Engineer: The target is an ArnR1-like winged helix-turn-helix domain-containing protein from Caldisphaera.

Target sequence: MVILVEQKKNRSRVKIYLDILETIEKEDKARLTRIMYNANIPYDRLLKYIDELKQKEIINEINDGDNRYYILTNKGKEFVKELKKIDSFLRGFGLSL

Starting antibody Fv, numbered sequentially along each chain: VH: QVQLVQSGAEVKKPGSSVKVSCKASGYTSDDYFMHWVRQAPGQGLEWMGWIIFEYGNIQYNEKFKGRVTITADKSTSTAYMELSSLRSEDTAVYYCARDGDLRSYWGQGTTVTVSS VL: DIQMTQSPSSLSASVGDRVTITCKASQNIGNYLAWYQQKPGKAPKSLISSGSYLQSGVPSRFSGSGSGTDFTLTISSLQPEDFATYFCQQFYHDPLTFGQGTKVEIK

Co-folded model of the target and the binder:
Amino acid sequence: MVILVEQKKNRSRVKIYLDILETIEKEDKARLTRIMYNANIPYDRLLKYIDELKQKEIINEINDGDNRYYILTNKGKEFVKELKKIDSFLRGFGLSL
Amino acid sequence: QVQLVQSGAEVKKPGSSVKVSCKASGYTSDDYFMHWVRQAPGQGLEWMGWIIFEYGNIQYNEKFKGRVTITADKSTSTAYMELSSLRSEDTAVYYCARDGDLRSYWGQGTTVTVSS
Amino acid sequence: DIQMTQSPSSLSASVGDRVTITCKASQNIGNYLAWYQQKPGKAPKSLISSGSYLQSGVPSRFSGSGSGTDFTLTISSLQPEDFATYFCQQFYHDPLTFGQGTKVEIK
Repeated sequence: MVILVEQKKNRSRVKIYLDILETIEKEDKARLTRIMYNANIPYDRLLKYIDELKQKEIINEINDGDNRYYILTNKGKEFVKELKKIDSFLRGFGLSL
Repeated sequence: QVQLVQSGAEVKKPGSSVKVSCKASGYTSDDYFMHWVRQAPGQGLEWMGWIIFEYGNIQYNEKFKGRVTITADKSTSTAYMELSSLRSEDTAVYYCARDGDLRSYWGQGTTVTVSS
Repeated sequence: DIQMTQSPSSLSASVGDRVTITCKASQNIGNYLAWYQQKPGKAPKSLISSGSYLQSGVPSRFSGSGSGTDFTLTISSLQPEDFATYFCQQFYHDPLTFGQGTKVEIK
């Protein structure tokens, strides 16, 4: 069976942040292309979210030769932890982020 | 070290299609953007779209919506750009460019001439 | 679409001169700007990425500065081999767009 990448439905800004950050968490460090694929976010919107998360000190960027990677800060790890708790709590009421 | 080699020049009639290839060599990483950019004679550069080799994600410039198709074959490290319903204003040099976030590498260009 | 406007469109300068080329974006693009050099009959060559990151193999007389909407490419001491057309390019927002180019002629 061929798995097609479908356009994601409208997500809250917080849900989009969580999708991005969970990708970075799973990979330990992540390329922009990997985040874009896994979180299914258009390029230009992803750049905006990345800049916001950097400004909030939730992620850092590291450069290695021709490549740029994003990593979670300690603050970012706590942010993801708390967002996952809130998401789980909301799902208990049939709500979502 | 990264090298992009494009297919040869083409002469086409209006209403036909052209498919340009771009073969990458040097490194085997597929996790990069491959852009297509064109330059009409005496003009600036115009972005046509990109594909991510590894994942197949594609973005097109809306100006070319419906006429451009970008594909990639990971097994041969080759990207393709096909432009259909050609017009005289599509006469240009077509470039592929590999973007690894902090640096880009460009192919030598493929001249496409559209004439009656 | 984000318009990229370069100034000047062309210039003539002597070997050893300091040359500056400006690029203005129609909206804030952070530091998502690259500079390219193109010689006649050749593909563009990457000079600077992310506003100020000098590419490997590019002479140190080239530098980039700026962020937001206003960017500058500087050649601190112009050399004969710097005869070329220079382009800026934003990669912040689709469609990716280029400046119209600045032709640098050596006198």

Analyst: All structures and binding effects here are computed predictions, not experimental measurements.

Engineer: For the first round, would you expect VH Y105S to loosen the antibody's hold on the target?

Analyst: Yes, the predicted hold is far looser. VH Tyr105, in CDR-H3, hydrogen-bonds to Asp66 in a target loop, and with serine no reliable binding mode emerges. Serine also has a hydroxyl, but probably cannot reach as far or fill the space of the ring.

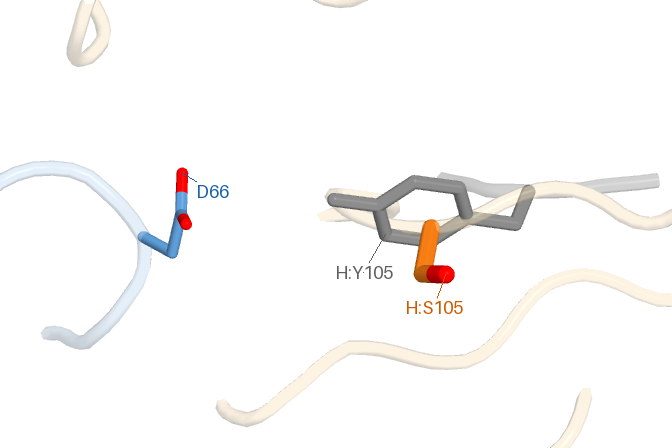
VH Y105S near target Asp66, with the old side chain gray, the new one orange and target residues blue. Throughout, dashed lines are the polar contacts of just the one model drawn; the text counts only contacts that most of the models share.

Engineer: Does VH F33I leave binding unchanged?

Analyst: No, predicted binding goes down. VH Phe33, in CDR-H1, rests against the target's helical residues Thr33, Met36 and Tyr43. Isoleucine touches Thr33 and Tyr43 but misses Met36. Other contacts rearrange: VH Asp99 gains a hydrogen bond to target Tyr43, while VH Leu102 loses its backbone bond to target Asp66. A branched side chain seems a poor substitute for the flat ring.

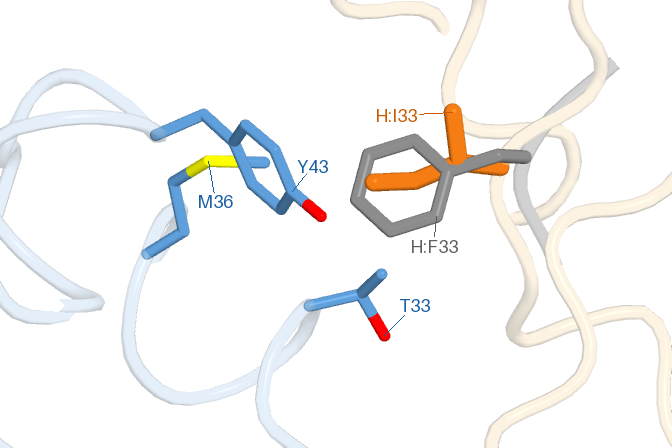
VH F33I with target Thr33, Met36 and Tyr43.

Engineer: Does the VH F33V variant hold on more tightly?

Analyst: Seemingly not; its modelled grip loosens sharply, and its placement on the target is uncertain. Valine is smaller than isoleucine and presumably leaves more of the ring's space empty.

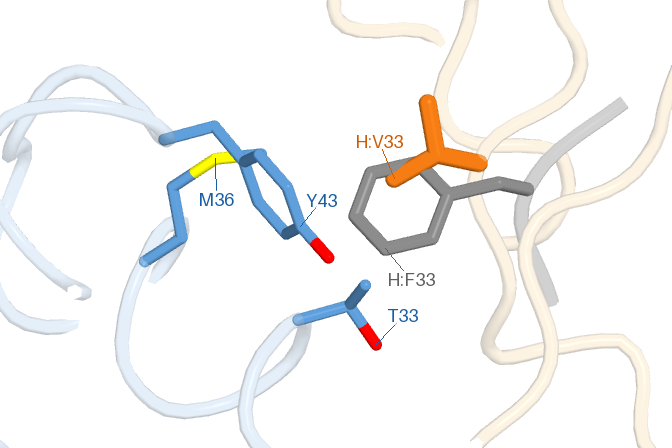
VH F33V beside target Thr33, Met36 and Tyr43.

Engineer: What happens to affinity with VH F33M?

Analyst: Predicted affinity falls, though less than with valine, and again the docking is unreliable. Methionine is long and flexible, yet does not replace phenylalanine. Together, these substitutions suggest that the site wants aromatic shape as well as hydrophobic bulk.

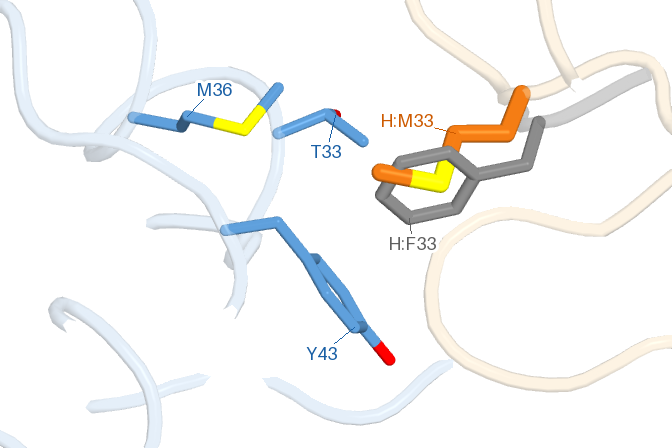
VH F33M and target Thr33, Met36 and Tyr43.

Engineer: Claim: VH I52A and the current lead, still the starting design, bind about equally. True or false?

Analyst: False; the variant is predicted to bind far worse. VH Ile52, in CDR-H2, lies against target Thr33 and Met36. Alanine yields no convincing complex, plausibly because a lone methyl group cannot cover that nonpolar patch.

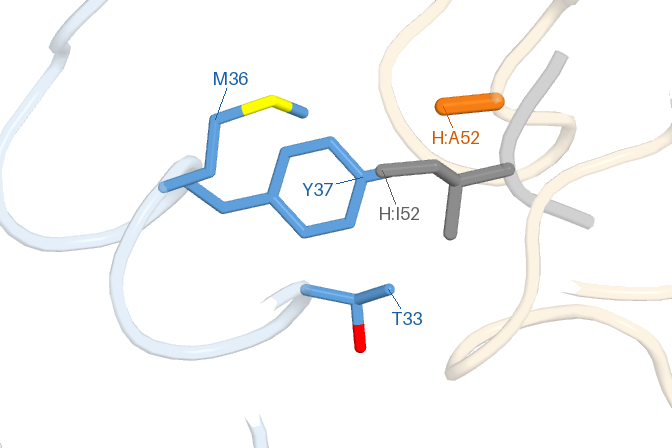
VH I52A near target Thr33, Met36 and Tyr37.

Engineer: Would you expect VH R103E to loosen the hold?

Analyst: Yes, it loosens greatly in the prediction. VH Arg103, in CDR-H3, leans on target Asp66, while the glutamate variant has no dependable docked position. Reversing the charge beside an aspartate may cause repulsion, although losing arginine's long side chain could also matter.

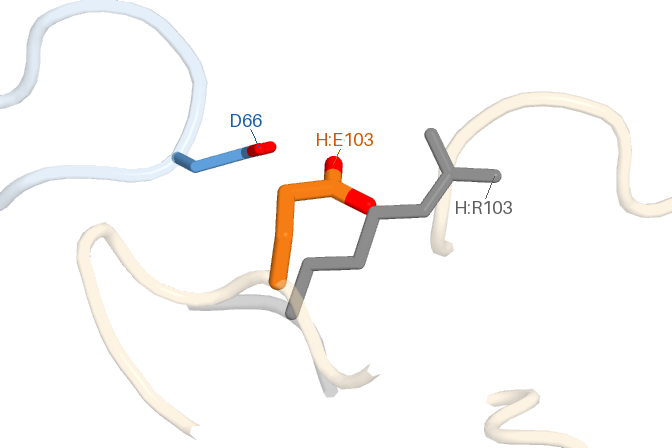
VH R103E, overlaid on the earlier design's pose, with target Asp66.

Engineer: Does VH G100E leave binding unchanged?

Analyst: No, predicted binding goes up a great deal, and this becomes the current lead. VH Gly100, in CDR-H3, only grazes target Arg31, Asp66 and Asn67. With glutamate, the backbone here hydrogen-bonds to target Asn67, and neighboring VH Asp101 gains contact with that same residue. The new negative charge sits near target Asp66, so charge pairing does not explain the gain. Replacing a flexible glycine may steady the loop.

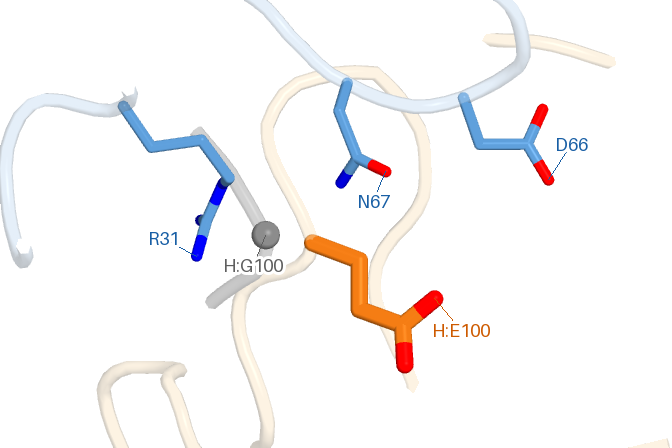
VH G100E with target Arg31, Asp66 and Asn67.

Engineer: On that new lead, does the VH L102F variant hold on more tightly?

Analyst: Seemingly not; its computed grip loosens. VH Leu102 nestles against target Asn63, Asp66 and Asn67, with a backbone-to-backbone hydrogen bond to Asp66. Phenylalanine touches target Asn63 and Arg68 but lacks that bond. The larger ring probably keeps CDR-H3 from lying closely along the target's loop.

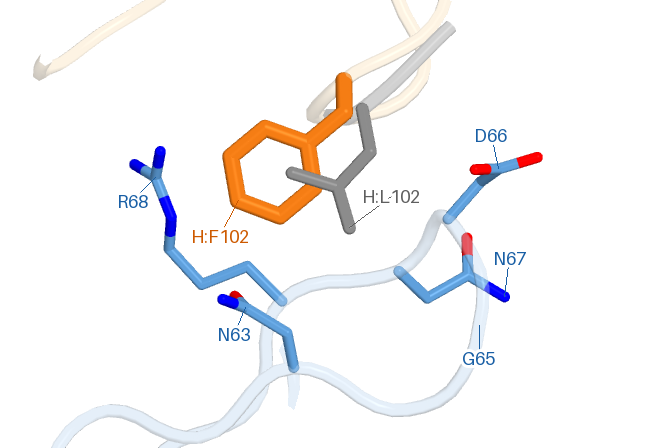
VH L102F among target Asn63, Gly65, Asp66, Asn67 and Arg68.

Engineer: What happens to affinity when VH D101G is introduced?

Analyst: Predicted affinity falls steeply. VH Asp101 forms a salt bridge with target Arg31, contacts target Asn67 and Arg68, and hydrogen-bonds to the Arg68 backbone. Glycine merely brushes target Asp66 and Arg68. New contacts elsewhere, including a hydrogen bond from VH Tyr55 to target Arg34, do not compensate. An acid appears well suited to this spot between arginines, and glycine may also slacken the loop.

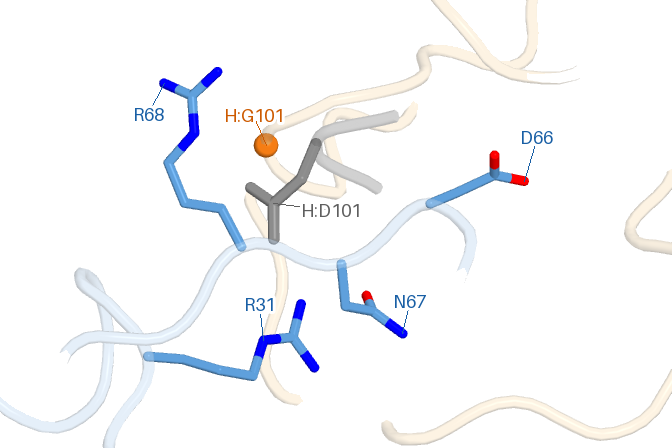
VH D101G with target Arg31, Asp66, Asn67 and Arg68.

Engineer: Claim: VL Y53L and the current lead bind about equally. True or false?

Analyst: False; the variant is expected to bind far worse, with no trustworthy pose. VL Tyr53, in CDR-L2, has only a glancing contact with target Asn63, which does not account for so large a loss. The ring might support the surrounding antibody loops.

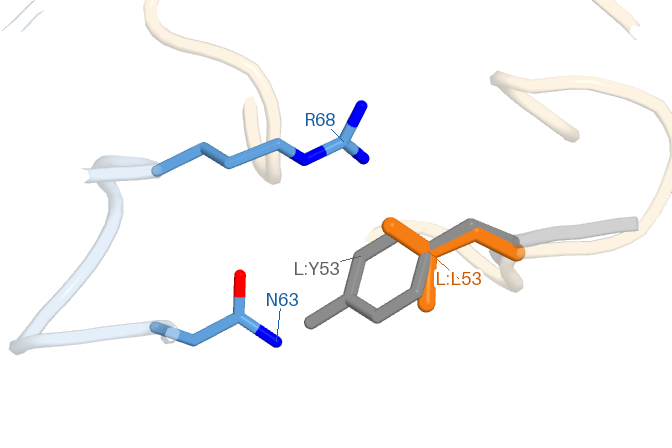
VL Y53L near target Asn63 and Arg68.

Engineer: Would you expect VL Y92R to loosen the hold?

Analyst: No, it tightens the predicted hold and joins VH G100E in the current lead. VL Tyr92, in CDR-L3, lies against target Lys48. Arginine instead hydrogen-bonds to the backbone of target Asp44 and rests on target Leu47, although VL His93 loses its hydrogen bond to Asp44. A long, positively charged donor plausibly suits a helix bearing both Asp44 and Asp51.

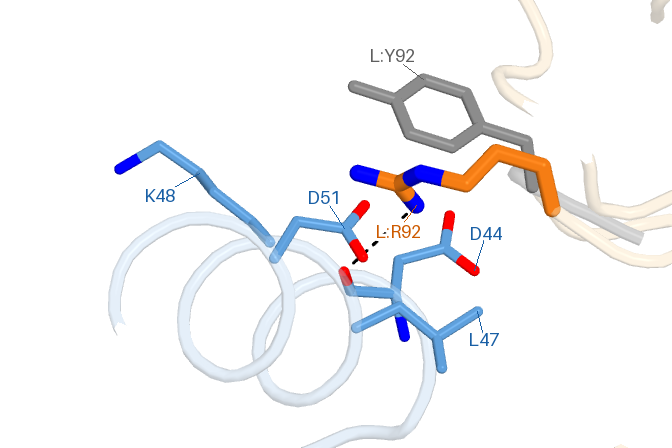
VL Y92R with target Asp44, Leu47, Lys48 and Asp51.

Engineer: Does VH D99S leave binding unchanged?

Analyst: No, modelled binding goes down. VH Asp99, in CDR-H3, hardly reaches target Arg31, and serine makes no lasting contact with the target. The salt bridge between VH Asp31 and target Arg31 also disappears. The effect may be indirect, through loop shape or local charge.

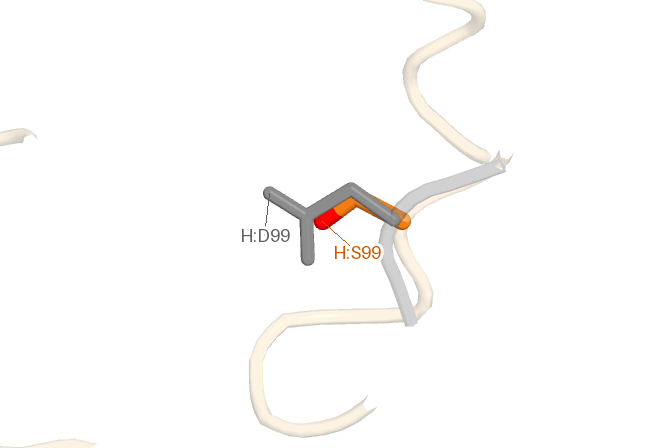
VH D99S, with no target residue close enough to be drawn.

Engineer: Does the VH E100N variant hold on more tightly?

Analyst: Seemingly not; its predicted grip stays similar, so the lead keeps glutamate. Asparagine removes the negative charge near target Asp66 and sits against target Asn67, where glutamate had a backbone hydrogen bond. VH Asp31 and VH Asp101 both lose their salt bridges to target Arg31, but VH Asp101 pairs with target Arg68 instead. This suggests that the earlier gain owes more to replacing glycine than to adding charge, and that the Arg31 bridges can be traded for other contacts.

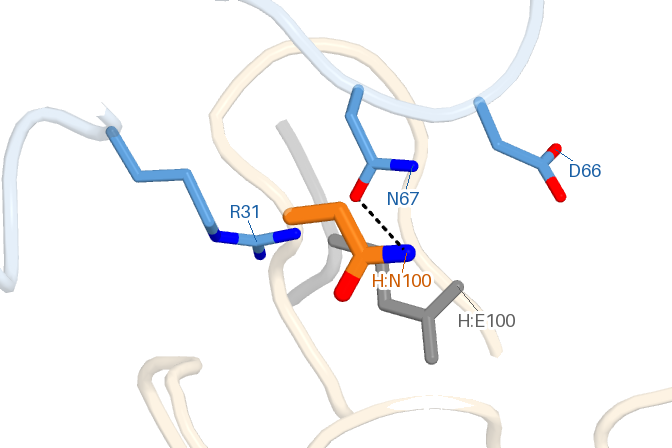
VH E100N beside target Arg31, Asp66 and Asn67.

Engineer: What happens to affinity with VH Y55D?

Analyst: Computed affinity drops heavily. VH Tyr55, in CDR-H2, spreads across target Thr33, Arg34 and Tyr37, whereas the aspartate variant finds no credible docking. An acid might look attractive beside an arginine, but this patch apparently needs the broad surface of a ring.

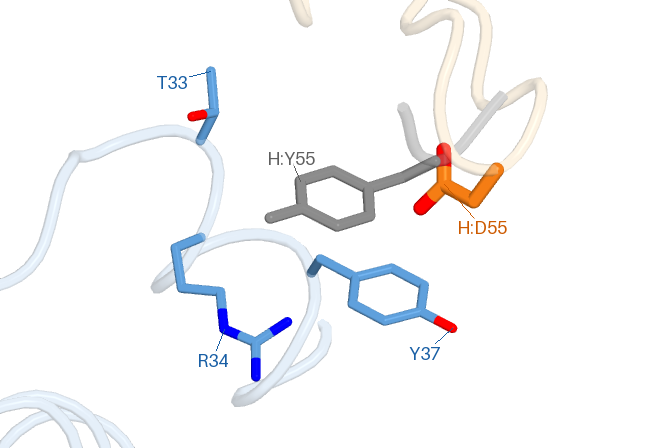
VH Y55D, superimposed on the earlier design's pose, with target Thr33, Arg34 and Tyr37.

Engineer: Claim: with VL Y92R now in place, the VH D101G variant and the current lead bind about equally. True or false?

Analyst: False; it is again predicted to bind far worse. Glycine keeps none of the aspartate's contacts with target Arg31, Asn67 and Arg68. The antibody shifts on the target, and VH Leu102 loses its backbone bond to target Asp66. The VL improvement does not appear to make this CDR-H3 anchor dispensable.

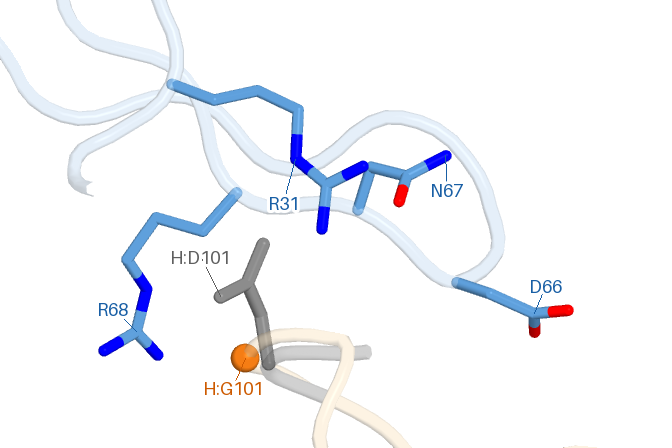
VH D101G near target Arg31, Asp66, Asn67 and Arg68.

Engineer: Would you expect VH Y55F to loosen the hold?

Analyst: No, the predicted hold is about the same, and the lead keeps tyrosine. Phenylalanine covers the same target residues, Thr33, Arg34 and Tyr37, while VH Asp31 picks up a salt bridge to target Arg34. Taken with the aspartate result, this implies that the ring matters and its hydroxyl is optional.

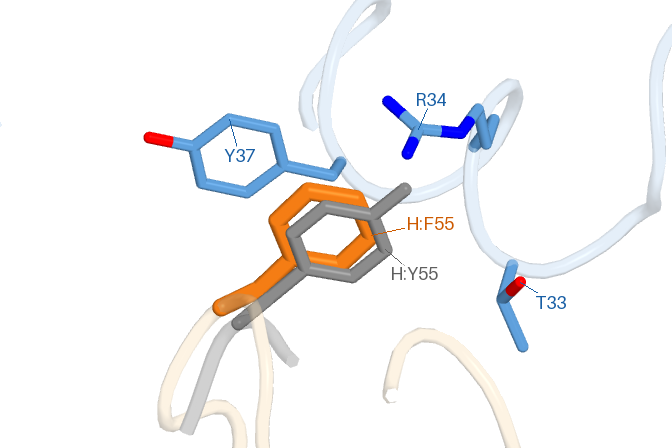
VH Y55F with target Thr33, Arg34 and Tyr37.

Engineer: Does VL D94T leave binding unchanged?

Analyst: No, predicted binding goes up, and the mutation is kept. VL Asp94, in CDR-L3, hydrogen-bonds through its backbone to target Asp44, which brings two acids close together. Threonine preserves that bond, adds another and fits against Asp44. VL Arg92 also gains a salt bridge to target Asp51. Exchanging a like charge for a neutral hydrogen-bond donor probably lets the loop settle onto the helix.

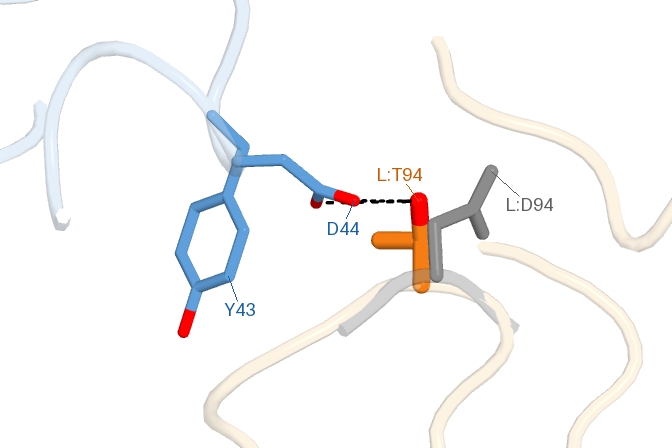
VL D94T beside target Tyr43 and Asp44.

Engineer: Which design is best overall?

Analyst: The one carrying VH G100E + VL Y92R + VL D94T. It has a confidently modelled interface and is predicted to bind far better than the starting antibody.

Its sequence is: VH: QVQLVQSGAEVKKPGSSVKVSCKASGYTSDDYFMHWVRQAPGQGLEWMGWIIFEYGNIQYNEKFKGRVTITADKSTSTAYMELSSLRSEDTAVYYCARDEDLRSYWGQGTTVTVSS VL: DIQMTQSPSSLSASVGDRVTITCKASQNIGNYLAWYQQKPGKAPKSLISSGSYLQSGVPSRFSGSGSGTDFTLTISSLQPEDFATYFCQQFRHTPLTFGQGTKVEIK

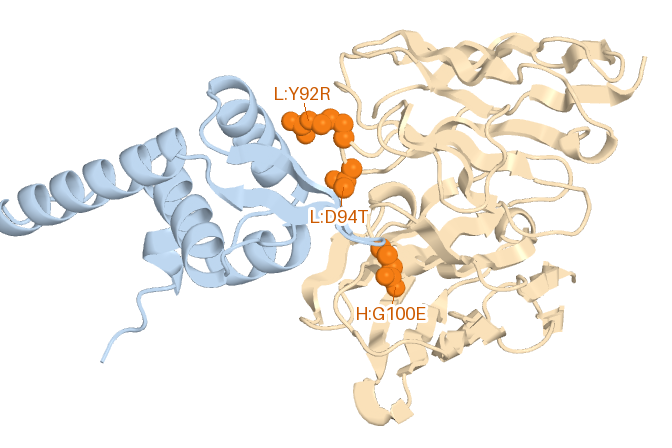
The whole final complex, with the target pale blue, the antibody pale orange and side chains that differ from the start as orange spheres.

Engineer: What does this target want from a binder?

Analyst: Against the target's helical patch of Thr33, Arg34, Met36, Tyr37 and Tyr43, the predictions favor substantial nonpolar side chains: phenylalanine at VH 33, isoleucine at VH 52, and tyrosine or phenylalanine at VH 55. VH Trp50 also contacts this patch, though it is never varied.

Along the target's stretch from Asn63 to Arg68, they favor a closely fitted CDR-H3, with glutamate or asparagine at VH 100, aspartate at VH 101 near the target's arginines, leucine at VH 102, and VH Arg103 and VH Tyr105 facing target Asp66. Toward target Asp44 and Asp51, they favor hydrogen-bond donors, with arginine at VL 92 and threonine at VL 94.

The predictions argue against replacing the contacting VH rings with nonaromatic residues, shrinking VH Ile52, enlarging VH Leu102, having glycine at VH 100 or 101, and placing acids at VH 103 or VL 94. They also favor keeping VH Asp99 and VL Tyr53, which seem to matter despite scarcely touching the target.